User: The target is a bacterial carboxypeptidase regulatory-like domain-containing protein, possibly just one domain of it.

Target sequence: MVFCSAAMAHKVNLFAYAEGGKIFTESYFPDGRPVEGGKVLVFDGHNTKLLEGKTDDKGLFSFSIPKVDDLNIVIEASMGHKNNYKLKKAEVEAGK

Starting minibinder: DLIDRLRDRFRRTFPGAPAGFRYLFERFLAYVRRRLERGEDSEEEAEIFRSQFEQMLEQAADQ

Folding the sequences together gives this model.
């Protein structure tokens, strides 16, 4: 029986990096399972939404760099769990 | 070298890190390694890598 304990915290982990003109995101649950079909939202340094997408069956989502700015990348997984990863402007520019 | 230092710090800081986070950390190290192999090892880039590392530690602390 795991109903009570298992329902308390489903975290999601997110890493993102800029490389070759694109930004790559990877999202996983704490046990290592990929976040399949998770929603990814991307915001600029003024908190304006630039784009959104969904992770694939490996927890991956990538896109062309939309803007050289500080970017905040948000993952929303099932059960309301979410996280974010911030890319600094310098990181984005280095990845062009 | 920087990869070894980052890995050592991670292991000391989070010896019981969840599997998903350990996997992400190795993906981060692979990214850093690729950039270093391209000669991208300036002081500015080292600060970027350290900033990324600290952000990953913050995620781990939320577990």
């Amino acid at each position: 029986m795991v109903f009570c304990s298992a329902a308390m915290a489903h975290k999601v982990n997110l890493f993102a990096y800029a490389e070759g003109g694109k930004i790559f995101t990877e999202s996983y649950f704490p046990d290592g399972r990929p976040v399949e079909g998770g929603k990814v939202l991307v915001f600029d340094g003024h908190n304006t939404k630039l784009l959104e997408g969904k992770t694939d069956d490996k927890g991956l989502f990538s896109f062309s760099i939309p803007k050289v700015d500080d970017l905040n990348i948000v993952i929303e997984a099932s059960m309301g769990h979410k996280n974010n990863y911030k890319l600094k402007k310098a990181e984005v520019e280095a990845g062009k | 070298d920087l990869i070894d230092r980052l890995r050592d710090r991670f292991r000391r800081t989070f010896p019981g890190a969840p599997a998903g986070f350990r996997y992400l950390f190795e993906r981060f190290l692979a990214y850093v390694r690729r950039r270093l192999e391209r000669g991208e090892d300036s002081e500015e880039e080292a600060e970027i890598f350290r900033s990324q590392f600290e952000q990953m530690l913050e995620q781990a602390a939320d577990q």

How does this design sit on the target?

Expert: All structures and outcomes here are computed, and no affinity is measured. The binder lays helices 2 and 3 across the target's strands. Binder L24, F28, Y31 and M56 gather around target F15, while the backbone of binder A19 and G20 hydrogen-bonds to target loop residue P30. Binder R27 forms a salt bridge with target E26, as R34 and R38 do with target E19. Helix 3 runs from target E91 past Y85 to N13. This design is the current lead until a variant beats it.

User: In which direction do F28Y and D62N together push predicted binding?

Expert: Nowhere much, so neither is kept. Binder residue 28 rests against target F15 with either ring, suggesting room for a hydroxyl. Binder residue 62 shifts from grazing target K11 to grazing H10, and binder Q59 loses its hydrogen bond to target N83.

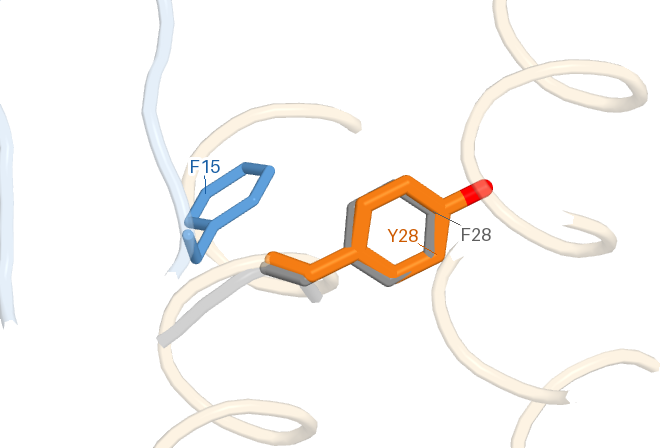
F28Y beside target F15, with the old side chain in gray, the new one in orange and target residues in blue. Here and below, any dashes link polar atoms that lie close in one sampled model; the text counts only contacts that most of the models share.

User: Tell me plainly whether R34M is predicted to help or harm binding.

Expert: Harm, and it is dropped. Binder R34 forms a salt bridge with target E19, which uncharged methionine only brushes. That loss may explain the decline, though binder I48 and Q59 also let go of target A90 and N83, respectively.

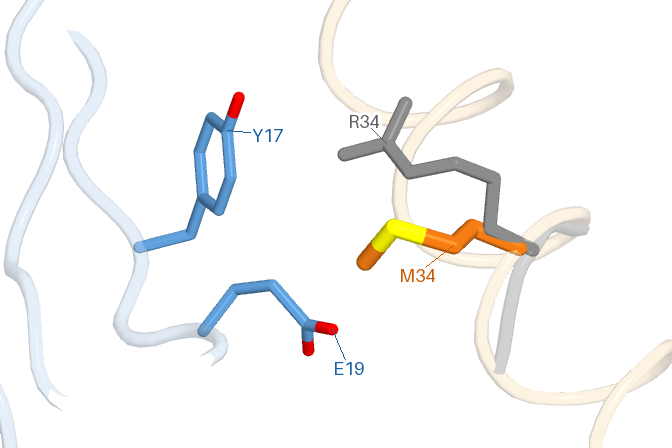
R34M with target Y17 and E19.

User: If we make Q59T, should we expect to lose affinity?

Expert: Yes, predicted affinity falls, so the lead stands. Binder Q59 hydrogen-bonds to target N83 and the backbone of L14. Threonine keeps only a backbone hydrogen bond with N83, probably because it is too short to span the site. Binder A19 also loses its bond to target P30.

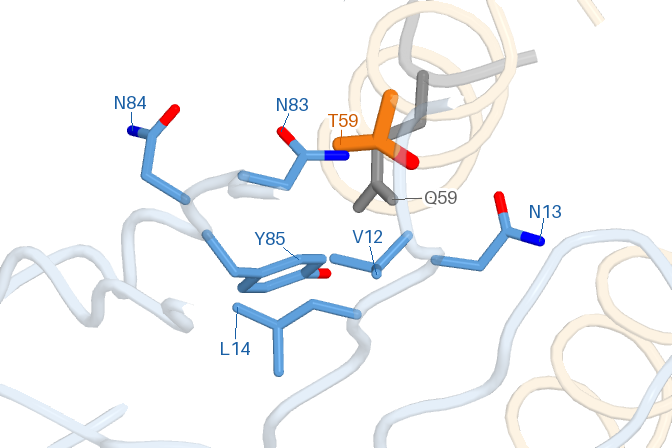
Q59T among target N13, L14, N83 and Y85.

User: Does Q59M hurt the modelled binding?

Expert: No, it is predicted to help greatly, and this variant becomes the current lead. Methionine gives up glutamine's hydrogen bonds and nestles against target N13 and Y85. A long, flexible, nonpolar side chain seems to suit this spot, perhaps because it covers the tyrosine ring without having to shed bound water as an amide does.

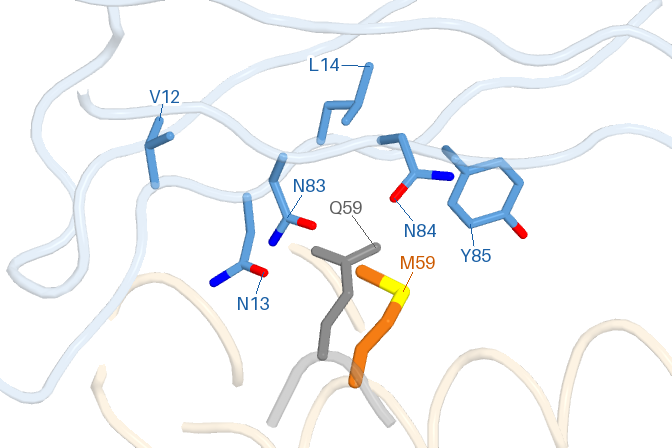
Q59M among target N13, L14, N83 and Y85.

User: Going by the predictions, is F28I something I'd regret ordering?

Expert: Probably; computed binding gets much worse, and F28 stays. Isoleucine still touches target F15, but binder F21 loses contact with target N13. Since tyrosine is tolerated here, a flat aromatic ring likely fits against F15, or supports the binder's helices, better than a shorter, branched side chain.

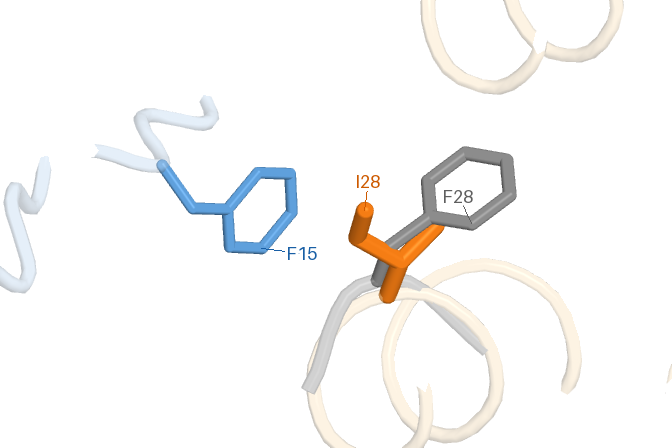
F28I beside target F15.

User: How would you describe the expected impact of Y31R with S51D?

Expert: Strongly negative, most likely, so both are set aside. Arginine retains binder Y31's contacts with target F15 and Y17 and adds a salt bridge to target E26. Binder residue 51 goes from skimming target K88 to forming a salt bridge with it. The contacts don't explain the drop. Losing a ring beside the target's aromatics is a possible cause, but this pair cannot isolate it.

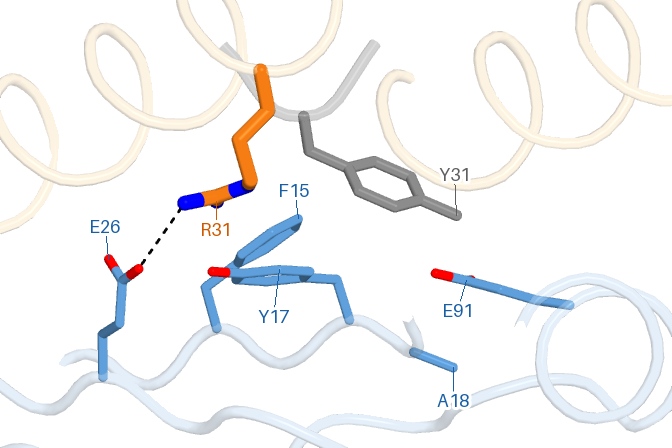
Y31R with target F15, Y17 and E26.

User: Which way do Y23G and E45K move predicted binding?

Expert: Sharply downward, and the lead is unchanged. Binder Y23 leans on target Y28, whereas glycine makes no lasting contact. Binder residue 45 only grazes target A94 either way. Despite new contacts from binder R35 and M59, binder P18, F21 and L24 lose their hold on target P30, N13 and L14, respectively. Glycine may loosen this end of helix 2, though E45K could contribute too.

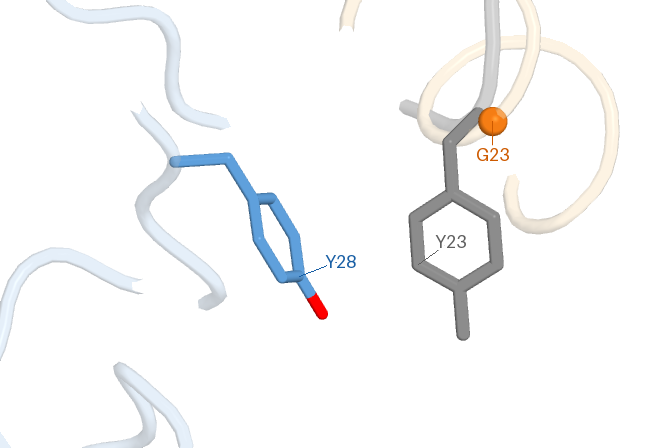
Y23G beside target Y28.

User: Plainly, do Q52N and D62Q help or harm in the model?

Expert: They help, and both join the current lead. Binder Q52 hydrogen-bonds to target E91, while the shorter asparagine bonds to both Y85 and E91. Binder Y31 also gains a hydrogen bond to E91, and binder residue 62 loses its faint touch on target K11. The richer polar network is a plausible reason, but the substitutions share the credit.

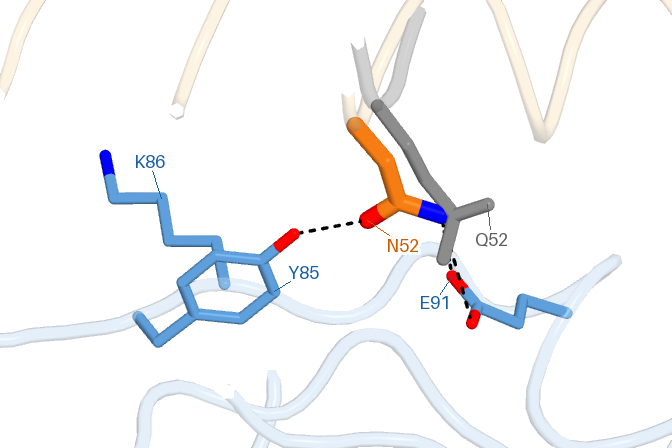
Q52N with target Y85, K86 and E91.

User: If we make D1N and M59Q, do we lose predicted affinity?

Expert: Yes, it falls, so neither is adopted. Binder residue 1 has no steady target contact in either form. Glutamine at 59 recovers its hydrogen bonds to target L14 and N83 but surrenders methionine's fit against N13 and Y85. Binder N52 also loses its bond to Y85, and binder Q63 trades target N13 for K11. The result is consistent with a preference for methionine.

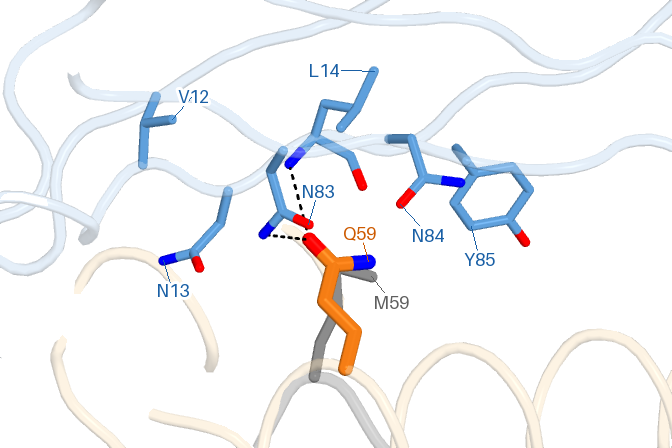
M59Q, from the variant with D1N, among target N13, L14, N83 and Y85.

User: Are A46R and M59Q together expected to hurt binding?

Expert: No, predicted binding is essentially unchanged, and the lead stays. Binder residue 46 remains off the interface, and glutamine makes the same exchange as before. Binder Y31 and N52 lose bonds to target E91 and Y85, respectively, while binder A19 bonds to target P30 and binder R27 reaches target F15. Those gains may compensate, so methionine's advantage seems to depend on context.

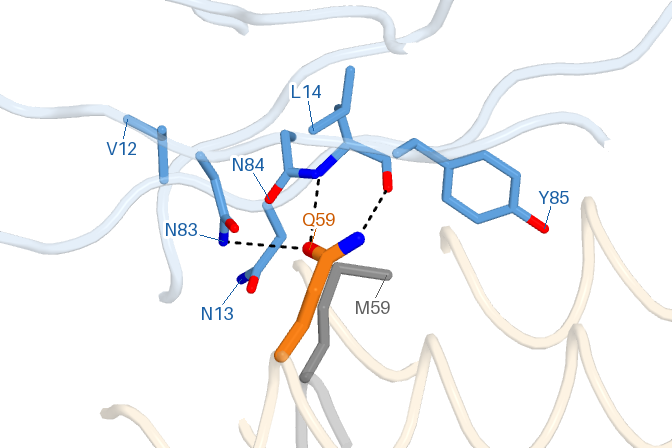
M59Q, from the variant with A46R, among target N13, L14, N83 and Y85.

User: Would I regret ordering R34E with I48Y, binding-wise?

Expert: Not really; predicted binding holds level, though neither is carried forward. Glutamate at binder position 34 abandons target E19, but binder R35 takes over the salt bridge. Tyrosine at 48 extends isoleucine's contact with target E91 to K88 and A90, while binder N52 loses its bond to target Y85. Gains and losses may cancel, and R34 appears replaceable when a neighbour steps in.

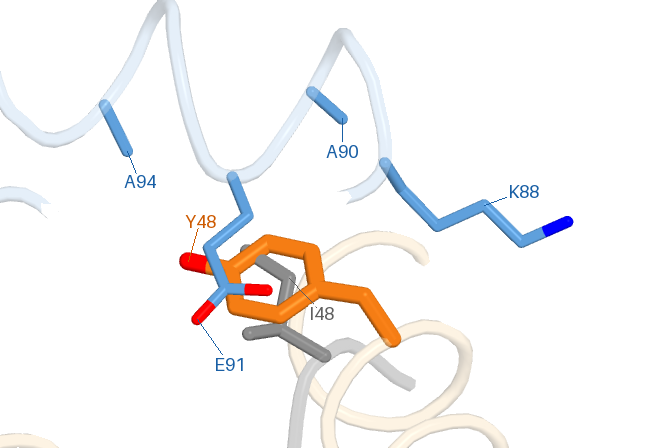
I48Y with target K88, A90 and E91.

User: What impact would you predict for A19L with F21I?

Expert: Positive, most likely, and this variant becomes the current lead. In the preceding lead, binder A19 scarcely meets target P30. Leucine makes the backbone hydrogen bond there and lies against target D31 and G32. Isoleucine at 21 keeps phenylalanine's contact with target N13. Binder Y23 also reaches target G32, and binder R27 reaches target F15. Fuller coverage around the target's loop could explain the gain, though neither substitution is tested alone.

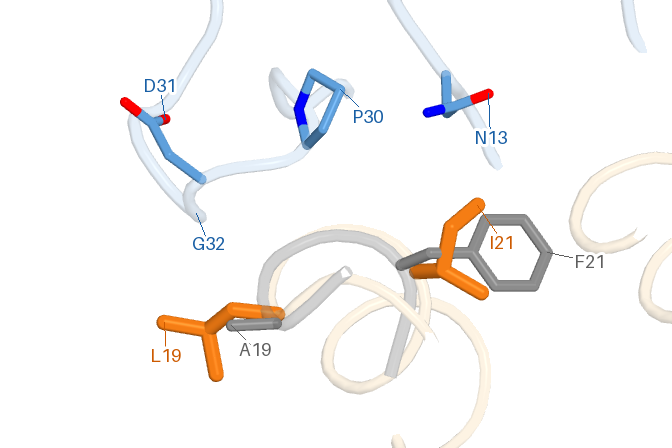
A19L and F21I with target N13, P30, D31 and G32.

User: In which direction does M56F push computed binding?

Expert: Nowhere; it stays put, and M56 remains. Phenylalanine keeps methionine's contact with target F15 and adds Y85, but binder Y31 loses its hydrogen bond to target E91. Either nonpolar side chain seems to serve.

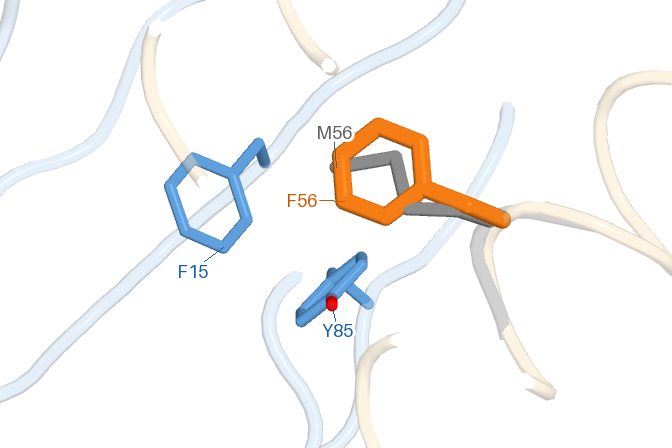
M56F with target F15 and Y85.

User: Tell me plainly whether S51D alone is expected to help or harm.

Expert: Neither, really, so it is left out. Aspartate turns serine's glancing contact with target K88 into a salt bridge, whose value may be offset by competition from water. This points toward Y31R as the trouble in the earlier pair, although the lead has changed since then.

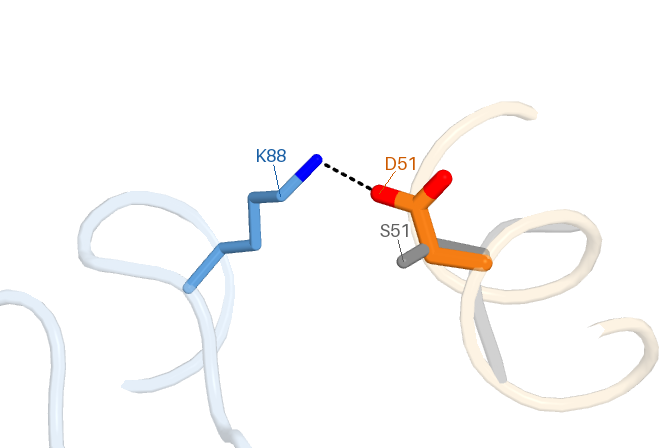
S51D beside target K88.

User: If we make L2I and M56F, is affinity predicted to drop?

Expert: No, predicted affinity is kept, and so is the current lead. Binder residue 2, in helix 1, stays clear of the target. Phenylalanine at 56 again touches target F15 and Y85. This time binder Y31 keeps its hydrogen bond, so the larger ring seems to offer little even without that loss.

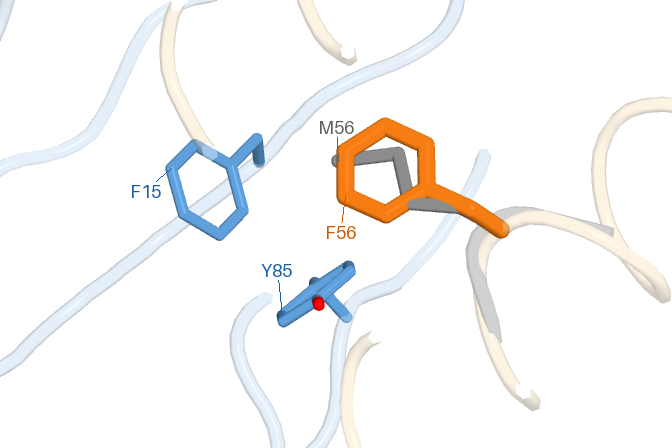
M56F, from the variant with L2I, with target F15 and Y85.

User: Does Y23F hurt predicted binding?

Expert: No, it is essentially unchanged, and the lead keeps Y23. Both rings sit against target Y28 and G32. Set beside the glycine variant, this suggests that the ring matters and the hydroxyl is dispensable.

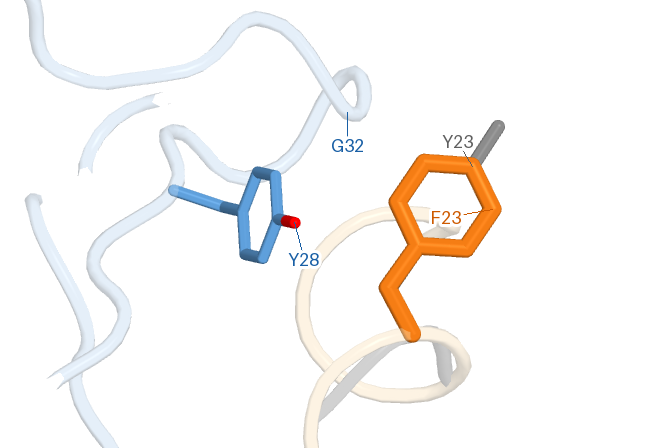
Y23F with target Y28 and G32.

User: On the predictions, would I regret ordering Y31K with Q63M?

Expert: Probably; modelled binding gets far worse, and both are discarded. Binder Y31 touches target Y17 and hydrogen-bonds to E91, while lysine touches F15 and Y17 and forms a salt bridge with E91. Methionine at binder position 63 swaps a hydrogen bond to target N13 for contact with K11, and binder M56 loses target F15. As with arginine, a positive charge may be a poor replacement for the ring at 31, but Q63M could share the blame.

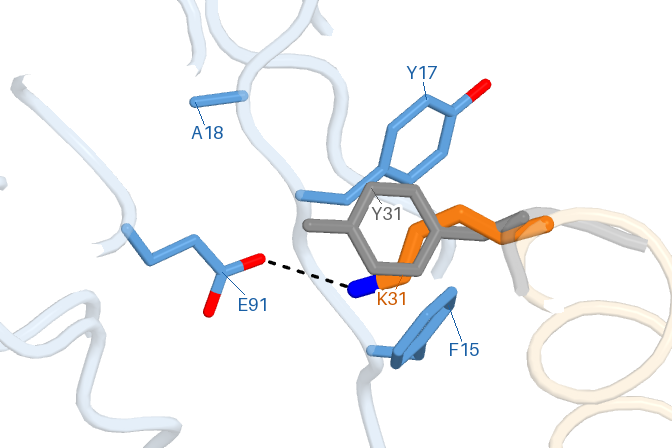
Y31K with target F15, Y17 and E91.

User: How would you describe the predicted impact of R35N?

Expert: Negative, most likely, so R35 stays. Binder R35 lies against target A94 and hydrogen-bonds to its backbone. Asparagine only brushes target E19, apparently lacking the length to reach the target's helix.

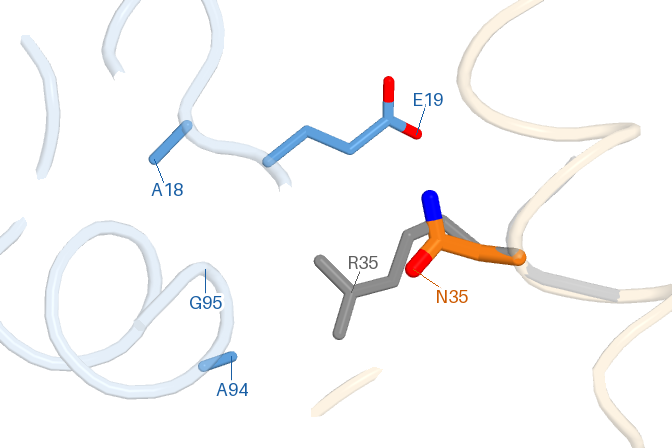
R35N with target E19 and A94.

User: Which design comes out best, and what does this target want?

Expert: The best carries A19L, F21I, Q52N, M59 in place of Q59, and D62Q. It is predicted to bind far better than the start, with a confidently modelled interface.

Final sequence: DLIDRLRDRFRRTFPGAPLGIRYLFERFLAYVRRRLERGEDSEEEAEIFRSNFEQMLEMAAQQ

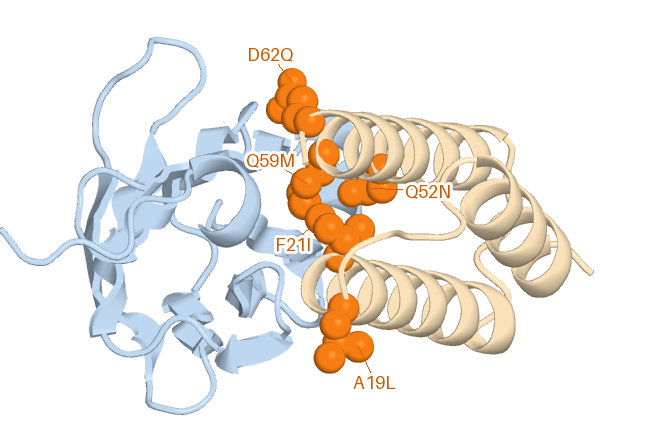
The final complex, with the target in pale blue, the binder in pale orange and side chains that differ from the start as orange spheres.

The predictions favor a largely nonpolar centre around target F15, with binder L24, an aromatic ring at 28, tyrosine at 31, and methionine or phenylalanine at 56. Methionine at binder position 59, against target N13 and Y85, gives the clearest single gain. Near target Y28 and P30, they favor a ring at binder position 23, backbone hydrogen bonds from 19 and 20, and L19 paired with I21.

Around that centre, they favor binder N52, introduced with Q62, bridging target Y85 and E91. Binder arginines supply the charge and reach for target E26, E19 and the backbone of A94.

They argue against isoleucine at binder position 28, threonine at 59, asparagine at 35 and removing R34 without compensation. Glycine at 23 and a positive charge at 31 also look risky, though both come only in pairs. A new salt bridge or an extra contact is not enough by itself to improve predicted binding.